A Minibinder for an Actinomycete Thioesterase

The surface covered by this binder consisted of an exposed β-strand of an actinomycete thioesterase, the helix beside it, and the neighboring loops. The binder, a protein of 63 residues, laid one strand along the target's strand and rested its second helix against the adjoining side chains. All structures and binding effects described here, however plausible, are computed predictions and were not measured.

Target sequence: MTHRDAFNAALAHLVPQAHRMGVRAVELEPGRIACRVPLDGNGNHIGTMYAGVLFTVAEVLGGGICLPSFDLTRYYPVVRSVRIDFTKPARTDVVAEAALDGIEAIRTEVQAHGRADFTLNATLRDTTGIVVASTEGAYQLRAR

Starting binder sequence: QKEFKTRKEAEEFFAKYSGKLKNLEEFEEWLQDYLEVMEQLGFPSVTVEFKVNDDGSVVVTSV

The predicted pose of the binder on its target:
């Protein structure tokens, strides 16, 4: 079972709201994540995706990117702060993607001190490749 | 819904009522309302910054 398949199988339990929206990881590897959310069921009557849906697909990236690299039976990620920029209306399905460098340093810090901060910056694109939103997120991995 | 004539008027109103959010769900509702207003005013780019406290409450720190 791939990390992507494991994340998607667990999503109903881990983030029920994201699961109900149809959020799915389409890529999940050490240091890389992409999640897709459908417009269908998540848009207003004029066909624009709700902002809460855009926020949710971006937010799950912080937890999901931890799965390939950290023991989530011992550690858990939390969001600390986010700056989100909405730049264009989203009128299609959306893919949110992010990358994370420095995984070994994060692992060392959380093992030594019970918590480790990391930054995750996401780009959200519609199906034509246009950026509709972006985030700069501060996250923390914590010992249970 | 409240009507606003300028972007600044809407920003001031939403900033005033942003510091009382119990959790991310309330923040998402606040955010949806804010973006609907900004869309009615012409929807340029919109930036929001927030922090999540240890108790799960949310503070909007910039609009």
């Amino acid at each position: 079972m791939t990390h992507r398949d494991a994340f998607n199988a667990a999503l109903a339990h881990l983030v029920p709201q994201a699961h109900r929206m149809g959020v799915r990881a389409v890529e999940l590897e050490p240091g890389r994540i992409a999640c897709r959310v459908p417009l269908d069921g998540n848009g207003n009557h004029i066909g624009t995706m709700y902002a809460g849906v855009l926020f949710t697909v971006a937010e799950v990236l912080g937890g999901g990117i931890c799965l390939p690299s950290f023991d989530l039976t011992r550690y858990y990620p939390v969001v600390r702060s986010v700056r989100i920029d909405f730049t264009k209306p989203a009128r299609t399905d959306v893919v949110a993607e992010a990358a994370l460098d420095g995984i070994e340093a994060i692992r060392t810090e959380v093992q030594a001190h019970g918590r480790a901060d990391f930054t995750l910056n996401a780009t959200l694109r519609d199906t034509t490749g246009i950026v509709v939103a972006s985030t700069e997120g501060a996250y923390q991995l914590r010992a249970r | 819904q409240k009507e606003f004539k300028t972007r600044k008027e809407a920003e001031e109103f939403f900033a005033k009522y942003s510091g009382k959010l119990k959790n991310l769900e309330e923040f998402e509702e606040w955010l949806q309302d804010y973006l609907e207003v900004m869309e009615q005013l012409g929807f340029p780019s919109v930036t929001v910054e927030f922090k999540v406290n240890d108790d799960g409450s949310v503070v909007v720190t910039s609009v």

At the start, binder residues Val46, Val48, Phe50 and Val52 made backbone hydrogen bonds to target residues Phe86, Ile84, Val82 and Arg80, respectively. The binder's second helix covered the target's Tyr50, Ala51, Phe55 and Phe86, and binder Asp54, in a loop beyond the strand, formed salt bridges with target Arg80 and Arg142. All mutations were made in the binder. Each design was built on, and compared with, the best obtained so far, called the reference.

1. The P44D/D54E design was set against the starting reference, and its predicted binding was indistinguishable. Binder Pro44 had only grazed target Phe86, whereas the aspartate rested on target Pro89. Glu54 kept the salt bridge to target Arg142 and exchanged Arg80 for Arg115. With several arginines nearby, an acid of either length could apparently find a partner. Neither mutation was retained.

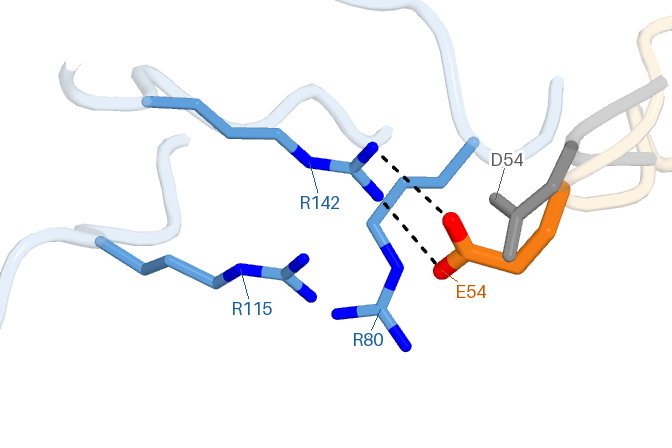
D54E near target Arg80, Arg115 and Arg142, with the old side chain in gray, the new one in orange and the target's residues in blue. Each close-up shows one of several predicted models, with close polar atoms joined by dashes; some don't hold up in repeat predictions, and the text doesn't count them.

2. Against the target, A15L/P44D/S45D/V46I made for a better predicted binder. Asp44 again lay on target Pro89, and Ile46 preserved the backbone hydrogen bond to target Phe86. Position 45 stayed at the fringe of the interface, and position 15, in the first helix, had no lasting target contact. Meanwhile, binder Leu24 and Leu31 eased away from target Phe55 and Ala51, respectively. These contacts did not explain the gain, and no single mutation could be credited. The design became the reference, carrying all four forward.

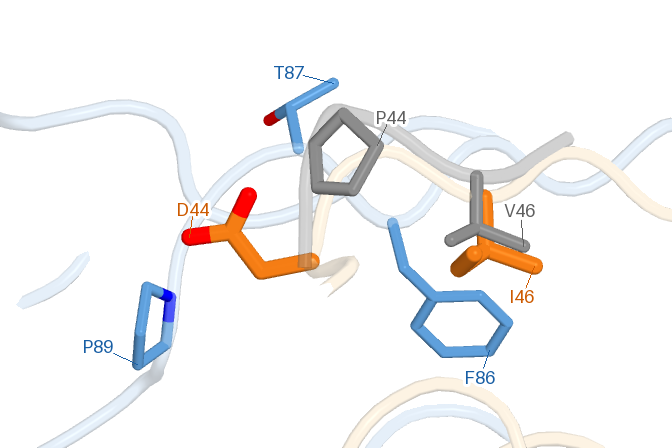
V46I and P44D beside target Phe86, Thr87 and Pro89.

3. The computed effect of E28V/Q32K/E39R/E49D on binding was unfavorable. Val28 still lay against target Phe55 and removed an acid from the vicinity of target Glu59, while Asp49 gained a salt bridge to target Arg83. However, binder Gln32 had hydrogen-bonded to the backbone of target Ala51 and Gly52, and lysine made no stable contact. Arg39 also lost the glutamate's faint contacts with the target. The loss at position 32 was a plausible cause, since a neutral amide can both donate and accept hydrogen bonds, whereas lysine only donates and is costly to remove from water.

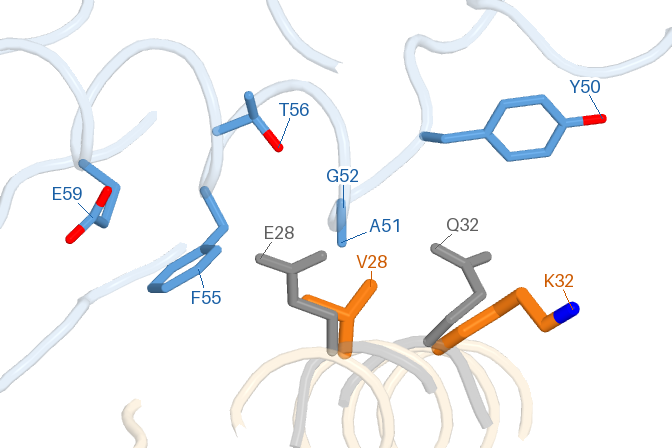
E28V and Q32K with target Tyr50, Ala51, Gly52, Phe55, Thr56 and Glu59.

4. Compared with the reference, E28K/V48D showed far inferior predicted binding. Lys28 turned the like-charge pairing with target Glu59 into a salt bridge, and Asp48 kept the backbone hydrogen bond to target Ile84. Strand side chains alternate in direction, however, so position 48 should share a face with the binder's hydrophobic Ile46 and Phe50. Burying a carboxylate there probably outweighed the new ion pair, although the two mutations were not separated.

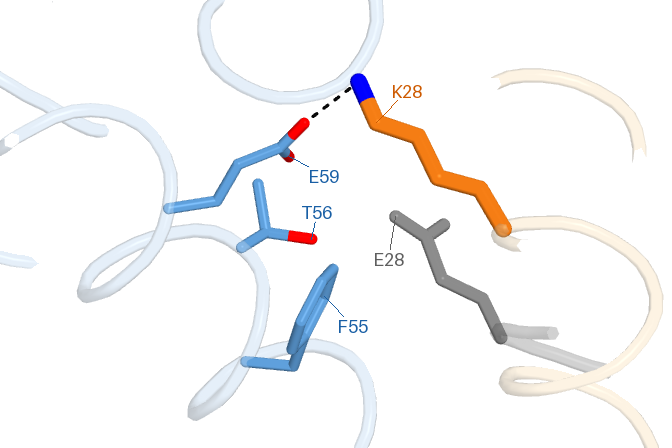
E28K near target Phe55, Thr56 and Glu59.

5. F27P/E49K made for a much worse binder in the prediction. No reliable bound arrangement emerged, so only the former contacts could be read: binder Phe27 had pressed against target Phe55, and Glu49 against target Arg83. Proline removed an aromatic ring and probably disturbed the second helix, because it lacks a backbone NH. Lysine may also have been repelled by the arginine.

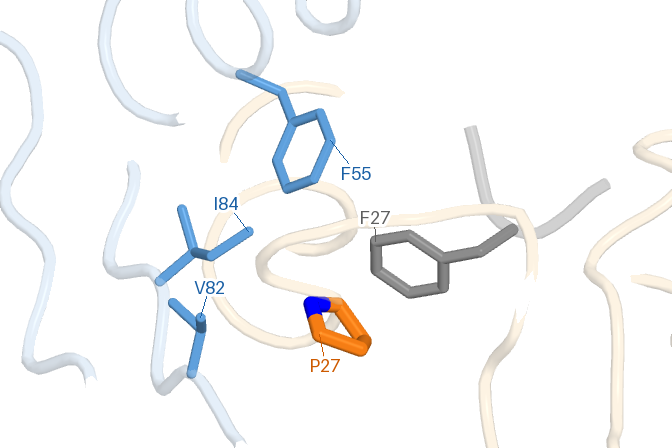
F27P, laid onto the earlier design's pose, with target Phe55, Val82 and Ile84.

6. For L24I/Q32N/E49D/D54T, the predicted effect was strongly unfavorable. Ile24 made closer contact with target Phe55 than leucine had, and Asp49 remained against target Arg83. The shorter Asn32 reached the backbone of target Gly52 but no longer that of Ala51, and neutral Thr54 gave up the salt bridge to target Arg142. Weakening polar anchors on both the helix and the loop was the likeliest explanation.

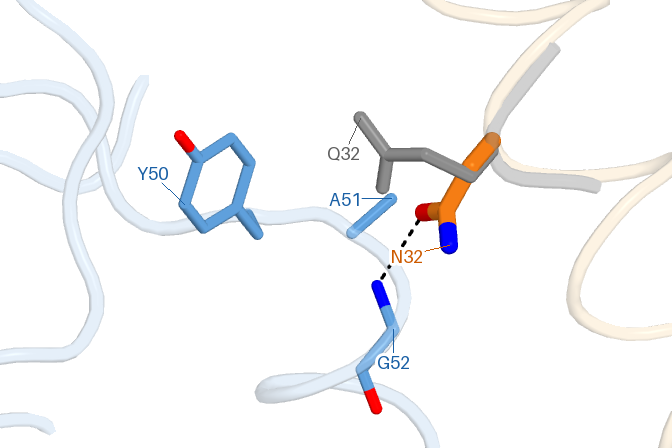
Q32N beside target Tyr50, Ala51 and Gly52.

7. Set against the reference, E28V/L35V was predicted to bind the target in superior fashion. Binder Glu28 had lain on target Phe55 with its charge close to target Glu59. Valine removed that pairing and fitted against both Phe55 and Gly52, where the lack of a side chain allows close approach. Val35 kept the leucine's contacts with target Ala51 and Phe86, and binder Ile46 now also settled against Phe86. Relief of repulsion and snugger nonpolar packing could both have contributed. Since E28V had also been part of design 3, its value evidently depended on the accompanying mutations or was masked by them. This design became the reference, with both valines retained.

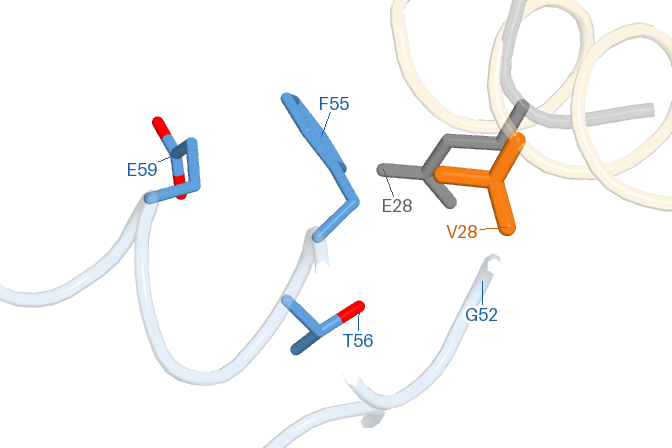
E28V with target Gly52, Phe55, Thr56 and Glu59.

8. L31V/V35F/D44L/D54Y yielded a much poorer predicted binder. Binder Leu31 had spanned target Phe55 and Phe86, but valine reached only Phe86. Phe35 met the same target residues as valine had, Ala51 and Phe86, with much more bulk to accommodate. Leu44 remained peripheral, and Tyr54 lay on target Arg142 without the former salt bridge. Shrinking one helix side chain while enlarging another a turn away may have spoiled the fit, with the lost ion pair adding to the cost.

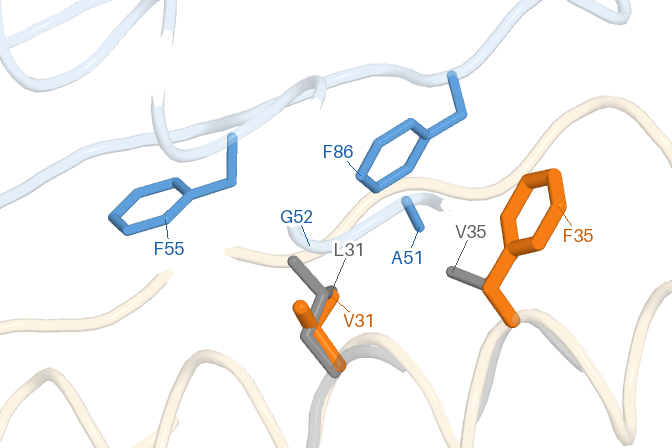
L31V and V35F against target Ala51, Gly52, Phe55 and Phe86.

9. Y17K/S18G/E49P/D54E had a sharply unfavorable effect on modelled binding. The contacts changed little: positions 17 and 18 stayed clear of the target, Pro49 still touched target Arg83, and Glu54 still paired with target Arg142. The cause may therefore have lain in the binder's own fold. Proline fits poorly within a β-strand, and glycine tends to destabilize a helix.

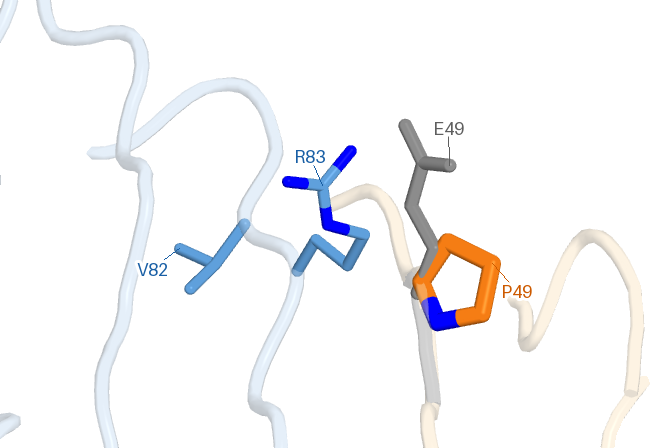
E49P beside target Val82 and Arg83.

10. The predicted binding of L24F/E49S could not be distinguished from that of the reference. Binder Leu24 had only brushed target Phe55, Glu59 and Val79, and the larger phenylalanine made firm contact with them. Ser49 stayed against target Arg83 despite losing the charge. Added contact at this edge brought no net benefit, and the reference was kept.

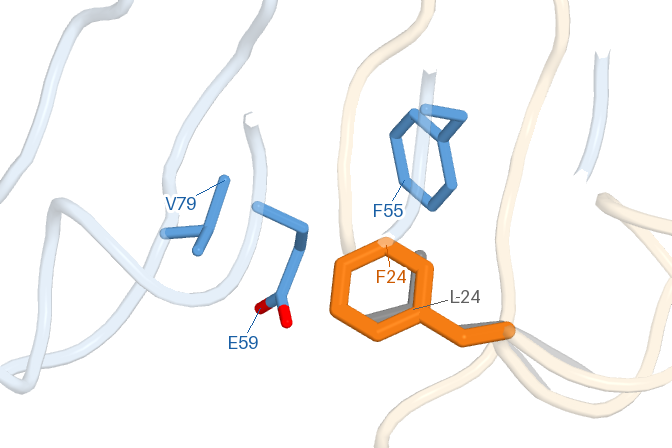
L24F with target Phe55, Glu59 and Val79.

11. E3K/D54E left the binder essentially unchanged in predicted strength. Position 3 had no persistent target contact with either charge. Glu54 reached target Arg115 as well as Arg142, but solvent-exposed salt bridges often contribute little, which may explain why the extra partner made no difference.

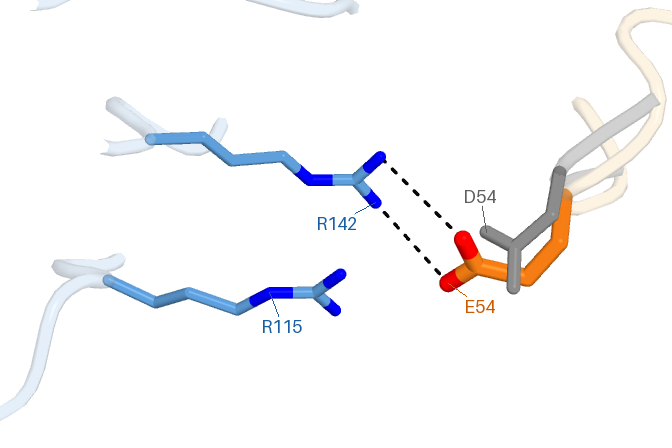
D54E near target Arg115 and Arg142.

12. The computed effect of V28W/F50W was highly unfavorable. Trp28 kept the valine's contacts, reached target Met21, and hydrogen-bonded to target Thr56 and the Gly52 backbone. Trp50 retained the phenylalanine's contacts with target Phe55 and Val82. Elsewhere, binder Asp54 lost its salt bridge to target Arg142. Two indole rings around Phe55 may have crowded the interface and shifted the binder, so the added contacts did not amount to a better fit.

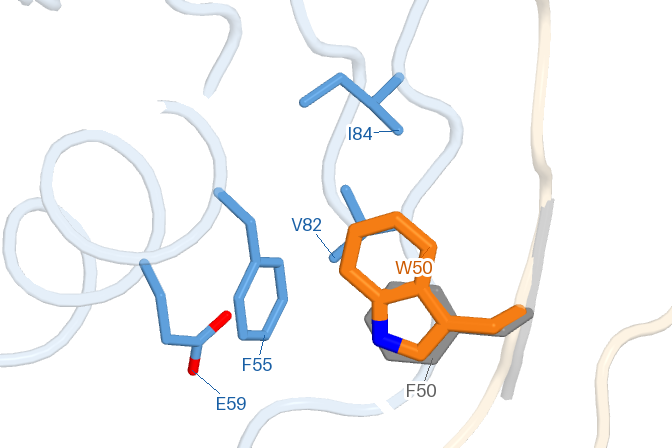
F50W among target Phe55, Glu59, Val82 and Ile84.

13. L24E/E25Q/D44T/E49Q was compared with the reference, and its modelled binding was about the same. Glu24 placed a like charge near target Glu59, while Gln25 made no regular target contact. Thr44 only skimmed the region around target Thr87, and Gln49 remained on target Arg83. These positions appeared tolerant, and any repulsion at position 24 was presumably small or offset.

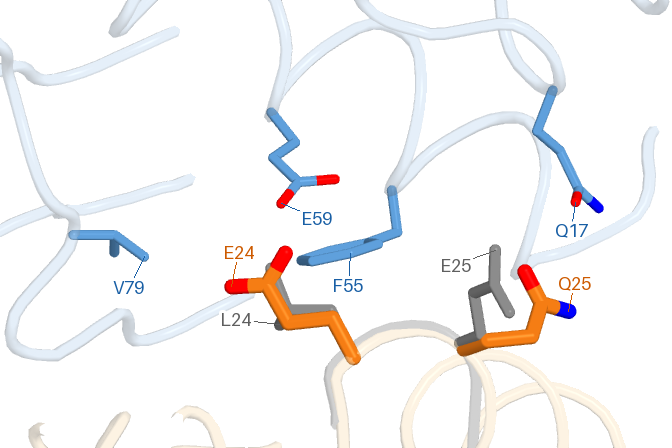
L24E and E25Q near target Gln17, Phe55, Glu59 and Val79.

14. L31H/F50A made for a far weaker predicted binder. His31 touched target Ala51 as well as Phe55 and Phe86, but brought a polar ring into a nonpolar patch. Ala50 kept its backbone hydrogen bond to target Val82 while losing the side-chain packing against Val82 and Phe55, probably leaving a cavity. Binder Gln32 also lost its bond to target Gly52, and binder Lys51 its contact with target Ser81. Strand pairing alone seemed unable to make up for a damaged hydrophobic center.

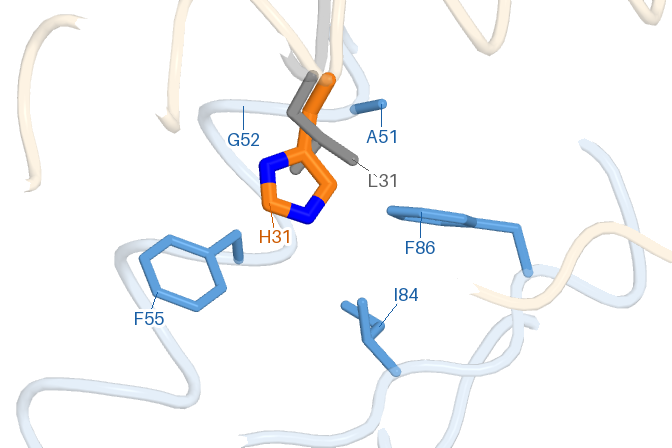
L31H with target Ala51, Gly52, Phe55, Ile84 and Phe86.

15. Y17K/F43Y/E49D/D54E was neutral for predicted binding. Positions 17 and 43 had no consistent target contact before or after mutation. Asp49 lay on target Arg83, and Glu54 paired with target Arg115 and Arg142. Because Y17K and D54E were tolerated here, suspicion for the result of design 9 fell on S18G, E49P or both.

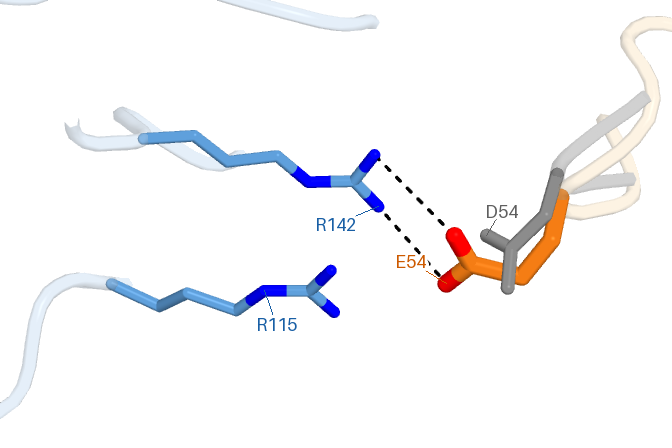
D54E with target Arg115 and Arg142.

16. Set against the reference, L24F/D54E was indistinguishable in computed binding. Phe24 again covered target Phe55, Glu59 and Val79, and Glu54 preserved the salt bridge to target Arg142. Together with design 10, this suggested that position 24 had room for an aromatic ring but gained little from it.

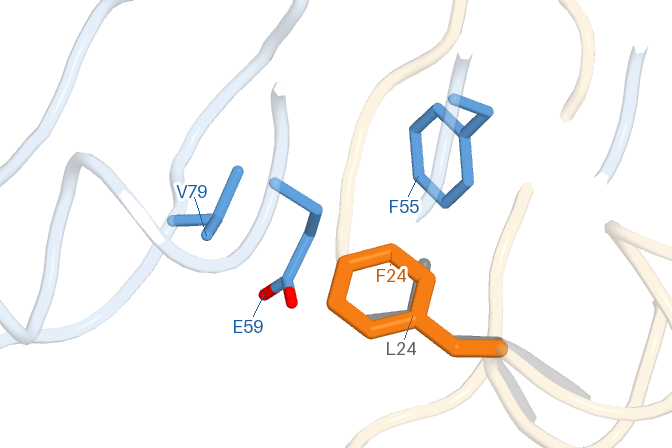
L24F against target Phe55, Glu59 and Val79.

17. V28K/L31R/F50L/K51H was predicted to make a much worse binder, and no dependable complex was obtained. Binder Val28, Leu31 and Phe50 had all packed around target Phe55, while Lys51 had rested on target Ser81. Introducing two positive charges into this nonpolar cluster, while shrinking position 50, probably dismantled it.

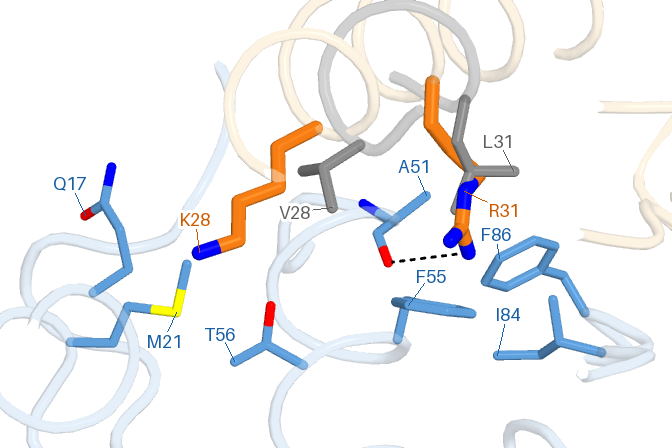
V28K and L31R with target Gln17, Met21, Ala51, Phe55, Thr56, Ile84 and Phe86.

18. The predicted effect of L31Y/Q32W was severely unfavorable, and the binder's position on the target could not be assigned with confidence. Binder Leu31 had fitted against target Phe55 and Phe86. Gln32 had rested on target Tyr50 while bonding to the backbone of Ala51 and Gly52. Two adjacent aromatic residues were probably too large for this close approach, and tryptophan could not reproduce the glutamine's amide.

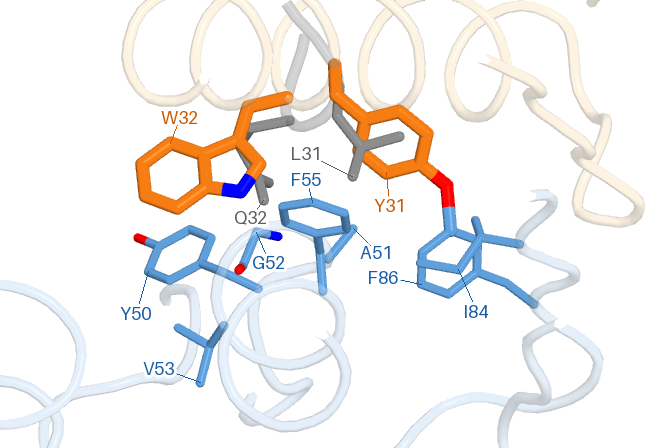
L31Y and Q32W with target Tyr50, Ala51, Gly52, Val53, Phe55, Ile84 and Phe86.

The best overall was design 7, which differed from the start by A15L/E28V/L35V/P44D/S45D/V46I. Its predicted binding was far better than that of the starting binder, and its interface was modelled with confidence.

Final binder sequence: QKEFKTRKEAEEFFLKYSGKLKNLEEFVEWLQDYVEVMEQLGFDDITVEFKVNDDGSVVVTSV

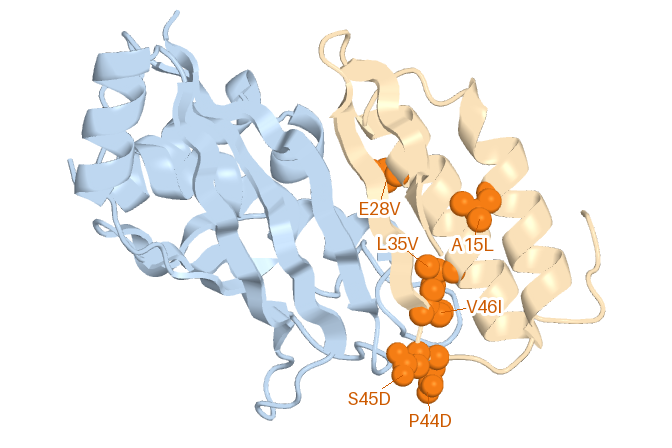
The final complex, with the target in pale blue, the binder in pale orange and the side chains that differ from the start as orange spheres.

For this target, the predictions favored a paired strand supported by a closely fitted hydrophobic cluster. Binder positions 46, 48, 50 and 52 supplied the backbone hydrogen bonds, and Thr47 bonded to target Asp85. Around target Phe55 and Phe86, the preferred binder residues were phenylalanine at 27 and 50, leucine at 31, isoleucine at 46, and small nonpolar valines at 28 and 35. The favored polar anchors were Gln32, reaching the backbone of target Ala51 and Gly52, and an acid of either length at 54, facing target Arg142. Binder positions 24, 44 and 49 accepted varied side chains. Because mutations were always tested in groups, individual preferences remained inferences. On that basis, the predictions argued against charge at 31 or 48, extra aromatic bulk at 28, 31, 32, 35 or 50, smaller side chains at 31 or 50, and proline within the contacting helix or strand.